The target is stage V sporulation protein S from Erysipelotrichales, possibly just one domain of it. The site spans strands, loops and neighbouring helices, and the binder is a 118-residue nanobody. All structures and binding effects here are computed; none has been measured.

Target sequence: MKNGNKVMKITKGVIRTEEGIQDIPAYVTKCSSSLMHFLEEGSTVTIKAMGNRAIANTMKTIARAGKLLETENKILEISTPVFILEKIADTDSELAVFNINVSVR

Starting nanobody: QVQLQESGGGLVQAGGSLRLSCAASGSTFSIDIMGWYRQAPGKEREFVAAINDDGYAQYADSVKGRFTISRDNAKNTVYLQMNSLKPEDTAVYYCAVEGADSDDYDYWGQGTQVTVSS

Modelled complex:
Amino acid sequence: MKNGNKVMKITKGVIRTEEGIQDIPAYVTKCSSSLMHFLEEGSTVTIKAMGNRAIANTMKTIARAGKLLETENKILEISTPVFILEKIADTDSELAVFNINVSVR
Amino acid sequence: QVQLQESGGGLVQAGGSLRLSCAASGSTFSIDIMGWYRQAPGKEREFVAAINDDGYAQYADSVKGRFTISRDNAKNTVYLQMNSLKPEDTAVYYCAVEGADSDDYDYWGQGTQVTVSS
């Protein structure tokens, strides 16, 4: 990892309650605030996600951060998204994890 | 494939405290929600608490204010701090996890006994 790179995990944004699975309030907003914090520090960010809803939340998070950066006359850049196989410790098994890199031009 | 190992159960007097731990191993990146359930003899398993990757937590009404769930993502471990214990808290406590691409708990621990004497 280069200096100034941060790794963020974004999930489907839900929680279990007595009544069942419920959405976490303002999850995308919270994710966008965290992303903006890293970008404003001058970090590059690798966002990792697994599953369809987490990937959707990732793209919504990036879109919101991009809009916020626009007010600062900054341009958000993203990599080509890829799935990377990540080895499960002490096994021969691997997980396909969505990856996208985010930075400010 | 996630494996869960609970610890920290035991016998305690009413009003006392215990701290449960549950360590996850295996494909731990796939873990989203970690939680605790309990089952007393002859009763249905009931929800106790859950916590997500960011530390957002929810509690059953019966334990709110007395129990605190927390999580150490570096160790893939969830904790349940149980204070002001009551005899009705007596149960086998189960750790459970829900995967990133699942709408149900996928993996369960074997359980740890908590007994609260009056």

Residues are numbered sequentially along each chain, not by an antibody scheme. Each round swaps binder residues in the running best and is judged against it.

## Round 1: position 56

Problem. Binder Y56, in CDR2, lies against target I15, I24 and P25. What follows from Y to R at position 56?

Solution. Predicted affinity decreases sharply, and the variant has no reliable placement on the target. A flexible, charged chain is probably a poor substitute for a ring on this nonpolar patch.

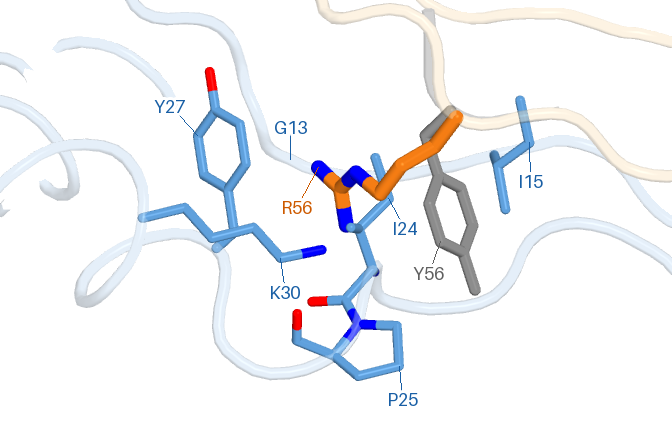
Y to R at position 56, overlaid on the earlier pose near target I15, I24 and P25, with the old side chain gray, the new orange and target residues blue. Only one of the repeated predictions is pictured each time, with dashes for its possible hydrogen bonds; only those that persist from model to model count as bonds in the text.

## Round 2: positions 57 and 58

Problem. In CDR2, A57 has no lasting target contact, while Q58 touches target I15 and T17. How do A to I at position 57 and Q to A at position 58 fare together?

Solution. Computed binding goes up, making this the running best. I57 grazes I15 and A58 keeps T17. Binder D32 moves from target T11 to a salt bridge with K12, and binder N52 gains a hydrogen bond to the target's V14 backbone. The loops may settle more favorably, but neither swap can be credited alone.

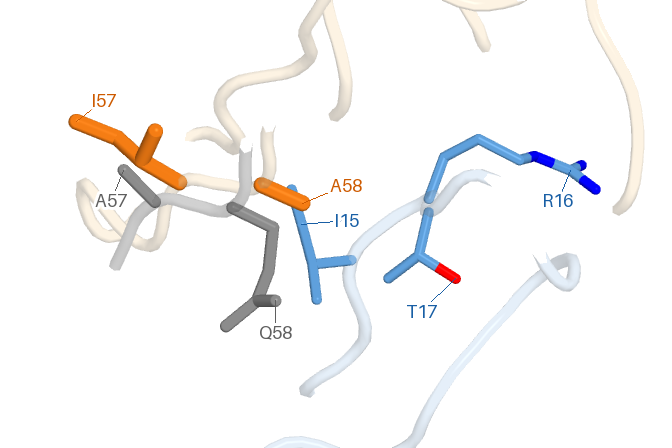
A to I at position 57 and Q to A at position 58, with target I15, R16 and T17.

## Round 3: positions 100 and 102

Problem. In CDR3, A100 rests on target M50, and S102 makes a backbone hydrogen bond to target K12. What about A to W at position 100 with S to Q at position 102?

Solution. The pair is predicted to be very damaging. W100 reaches target K9, T11, A49 and M50 and forms a backbone hydrogen bond to K12, but Q102 only skims K12 and binder D32 loses it. Added bulk may displace neighbours, though the blame cannot be divided.

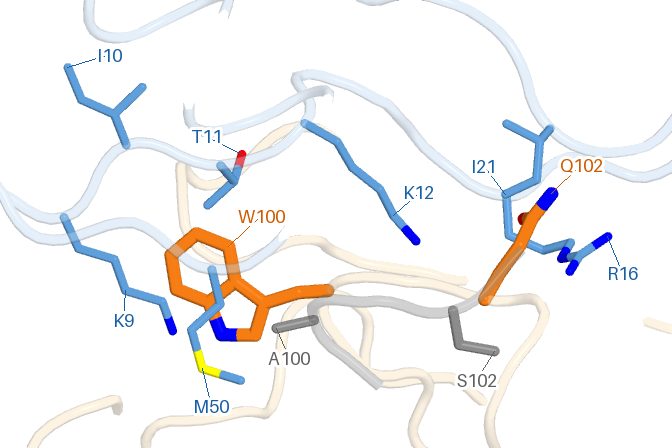
A to W at position 100 and S to Q at position 102, near target K9, T11, K12 and M50.

## Round 4: position 100

Problem. With binder A100 against target M50, what does A to L at position 100 do?

Solution. It is expected to hurt. L100 touches target K9, T11 and M50, and binder F29 and I31 gain backbone hydrogen bonds to K9, yet D32 again leaves K12. The larger side chain seems to shift CDR1, so extra contacts need not mean a better fit.

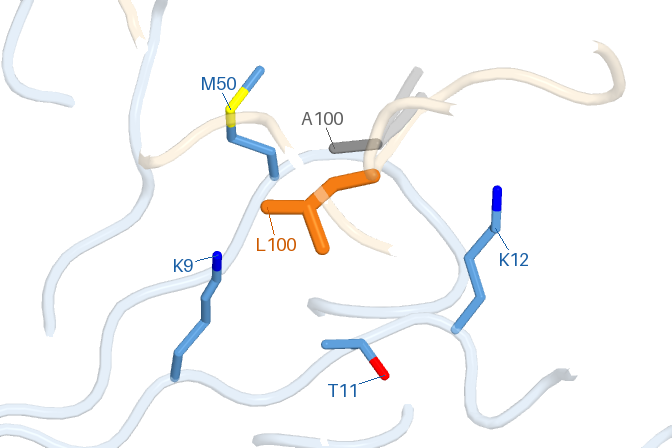
A to L at position 100, with target K9, T11, K12 and M50.

## Round 5: position 52

Problem. Binder N52, in CDR2, hydrogen-bonds to the backbone of target V14 and touches I15. What happens with N to Y at position 52?

Solution. The variant is expected to be a much weaker binder, and no dependable binding arrangement emerges. The ring is probably too large for a spot where a short amide meets the target's strand.

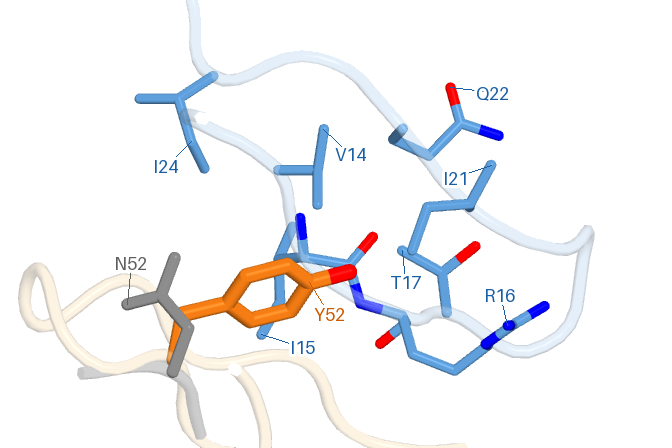
N to Y at position 52, overlaid on the earlier pose near target V14, I15 and I24.

## Round 6: position 33

Problem. I33, in CDR1, sits against target V14, I15 and R16. Does the isomeric swap I to L at position 33 matter?

Solution. Computed binding goes down. L33 keeps V14 and I15 but loses R16, and binder D32 parts from target K12. Both residues are equally large and similarly hydrophobic, so side-chain shape is the likely cause.

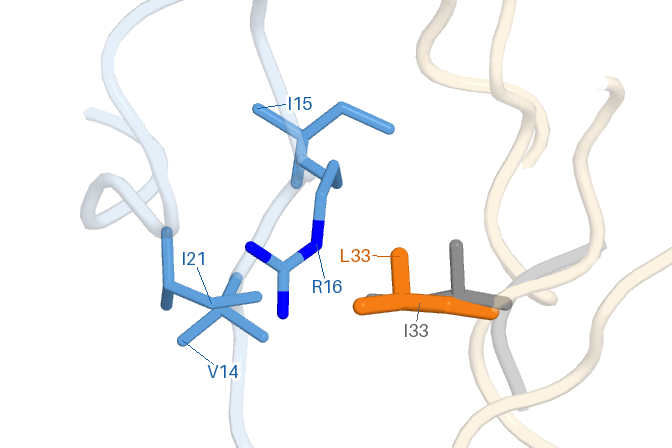
I to L at position 33, with target V14, I15 and R16.

## Round 7: position 105

Problem. Y105, in CDR3, leans on target R16. What is the effect of Y to Q at position 105?

Solution. Predicted affinity increases, and the swap joins the running best. Q105 only brushes R16, and binder D32 loses its salt bridge to target K12. These contacts do not explain the gain, but they suggest that neither the ring nor that salt bridge is essential.

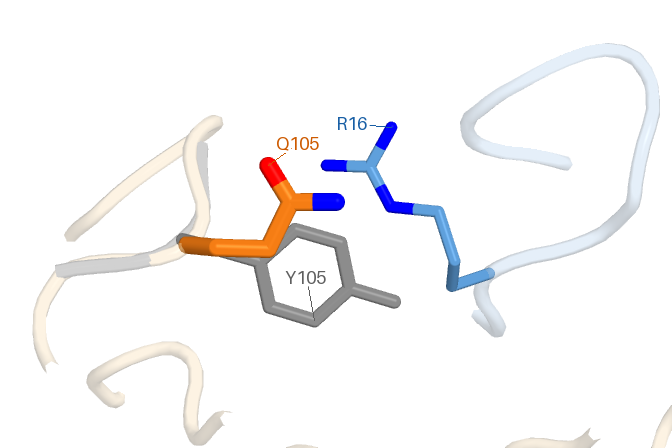
Y to Q at position 105, beside target R16.

## Round 8: position 98

Problem. E98, in CDR3, forms a salt bridge with target R16. What comes of E to Q at position 98?

Solution. The swap is predicted to be damaging. Q98 hydrogen-bonds to target K12 instead, and binder D106 pairs with R16, while binder D101 and D103 lose hydrogen bonds. Since the shape hardly changes, the negative charge probably helps hold CDR3 against R16.

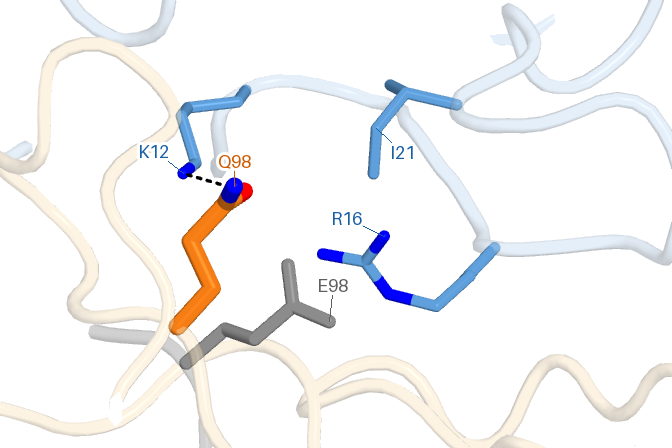
E to Q at position 98, with target K12 and R16.

## Round 9: position 100

Problem. Binder A100 touches target M50, with the positive K9 nearby. How does A to D at position 100 fare?

Solution. Predicted affinity decreases. D100 keeps M50 and forms a salt bridge with K9, but binder D32 loses target K12, and D101 loses its hydrogen bond to the backbone of target N52. Every larger residue tried here coincides with D32 leaving K12, which suggests that space is tight.

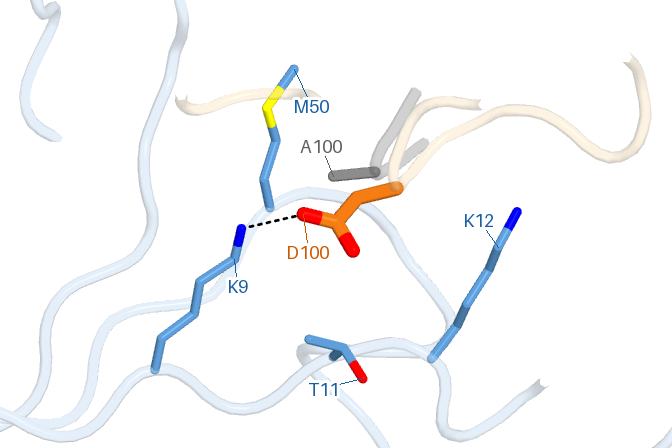
A to D at position 100, with target K9, K12 and M50.

## Round 10: position 53

Problem. D53, in CDR2, makes a salt bridge with target K9. What does D to I at position 53 bring?

Solution. It is expected to help, and this design becomes the running best. I53 settles against target T11, binder S30 gains M50, and binder F29 leaves K9. Nonpolar contact with threonine may be worth more than an ion pair that competes with water.

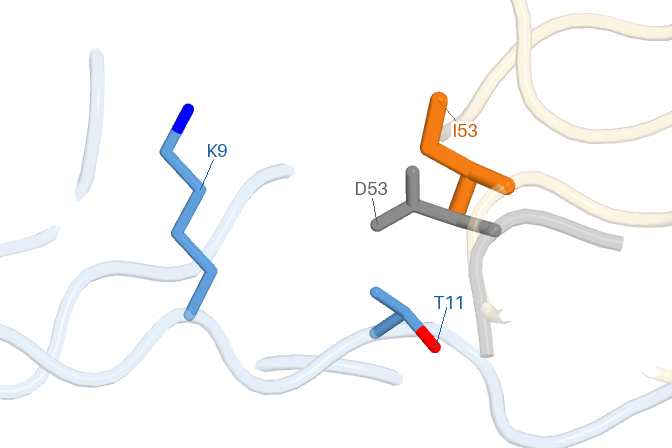
D to I at position 53, with target K9 and T11.

## Round 11: positions 29 and 101

Problem. F29, in CDR1, grazes target I88 and L95. D101, in CDR3, touches target G51 and hydrogen-bonds to the backbone of target N52. What of F to M at position 29 with D to S at position 101?

Solution. Computed binding goes down steeply. Both new residues touch target M50, and M29 makes a backbone hydrogen bond to K9. The bond to target N52 disappears, binder D32 loses K12, and I53 and D54 lose packing against T11. The binder appears to shift, though this round cannot say which swap is responsible.

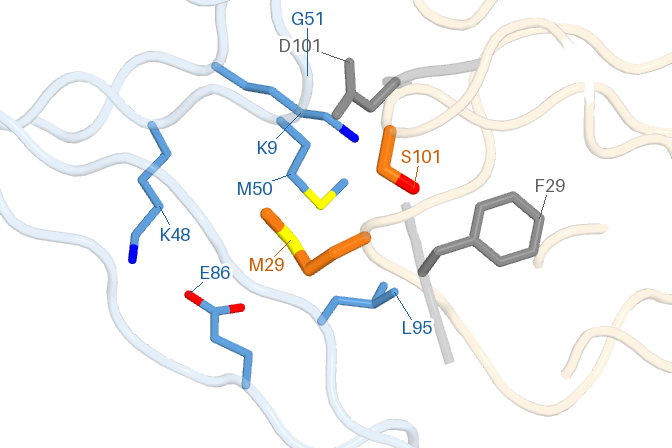
F to M at position 29 and D to S at position 101, with the old binder overlaid on the new pose near target K9, M50 and G51.

## Round 12: position 29

Problem. Binder F29 lightly touches target I88 and L95. What does F to M at position 29 do alone?

Solution. It is predicted to be tolerated, with essentially no change, and the running best keeps F29. M29 makes the same faint contacts, so this position probably contributes little.

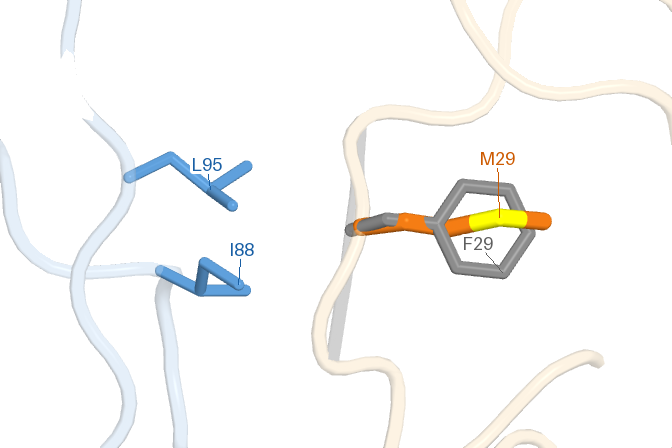
F to M at position 29, with target I88 and L95.

## Round 13: position 101

Problem. Binder D101 contacts target G51 and the backbone of target N52. And D to S at position 101 alone?

Solution. This variant is expected to be a weaker binder. S101 just skims M50 and G51, probably too short to keep the hydrogen bond. The loss is smaller than in round 11, so the two swaps seem to compound each other.

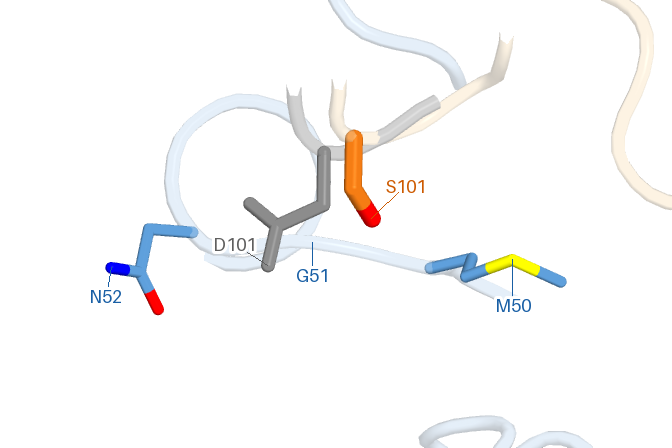
D to S at position 101, with target M50, G51 and N52.

## Round 14: position 105

Problem. Binder Q105 has only slight contact with target R16. What follows from Q to G at position 105?

Solution. It is expected to hurt badly. G105 makes no lasting contact, and binder D101, S102 and D103 lose their polar links to target N52, K12 and R53, respectively. Glycine's flexibility may loosen CDR3, whereas glutamine and tyrosine both restrain the backbone.

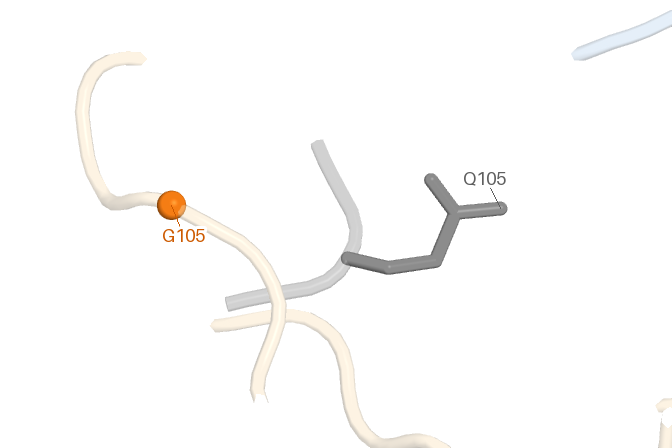
Q to G at position 105, with the old binder overlaid on the new pose and no target residue near enough to draw.

## Round 15: position 52

Problem. Binder N52 meets target I15 and hydrogen-bonds to the V14 backbone. How does N to R at position 52 fare?

Solution. Predicted affinity decreases greatly. R52 keeps that bond and reaches target G13, I24 and Y27, but binder D32, I33 and I53 lose K12, R16 and T11, respectively. As with tyrosine, size is the likely trouble.

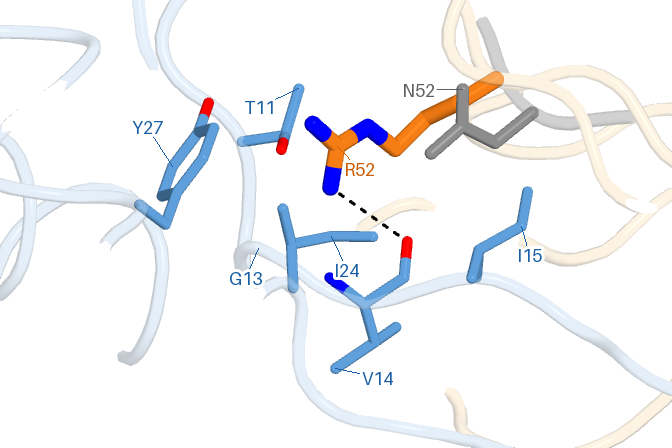
N to R at position 52, with target G13, V14, I24 and Y27.

## Round 16: position 33

Problem. Binder I33 lies on target V14, I15 and R16. What happens with I to V at position 33?

Solution. The swap is predicted to be highly damaging. V33 merely grazes V14 and R16 and loses I15. Taken with the leucine result, this suggests that the site needs both isoleucine's length and its branching.

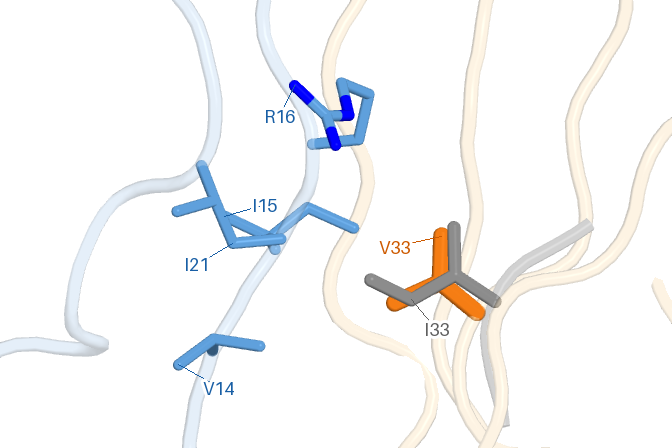
I to V at position 33, with target V14, I15 and R16.

## What the target wants

The best design overall comes from round 10 and carries A to I at position 57, Q to A at position 58, Y to Q at position 105 and D to I at position 53. Its predicted binding is far stronger than the starting nanobody's, with moderate confidence in the modelled interface.

Final nanobody: QVQLQESGGGLVQAGGSLRLSCAASGSTFSIDIMGWYRQAPGKEREFVAAINIDGYIAYADSVKGRFTISRDNAKNTVYLQMNSLKPEDTAVYYCAVEGADSDDQDYWGQGTQVTVSS

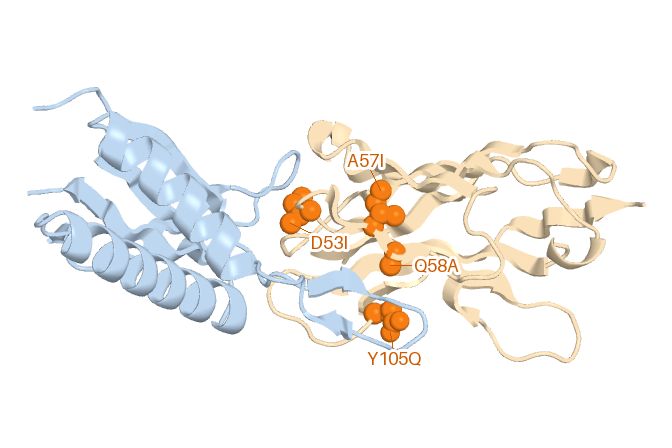
The final complex, with the target pale blue, the binder pale orange and side chains that differ from the start as orange spheres.

Along the target's V14 to R16 strand, the predictions favor a close fit from binder I33 and a compact hydrogen-bonding residue, asparagine, at binder position 52. Nearby, they favor the ring of Y56 on target I24, nonpolar I53 on T11, and I57 with A58 as a pair. Framework F47 also covers target R16 to E18, though it is never varied.

In CDR3, the predictions favor acidic E98 facing target R16, small A100 against M50, D101 reaching the backbone of target N52, and glutamine at position 105. Binder position 29 accepts methionine when nothing else changes. The swaps to avoid are those that enlarge positions 52 or 100, reshape 33, put arginine at 56, remove the acid at 98 or 101, or place glycine at 105. New contacts with target K9 repeatedly accompany weaker predicted binding, so they are no reason to favor a swap.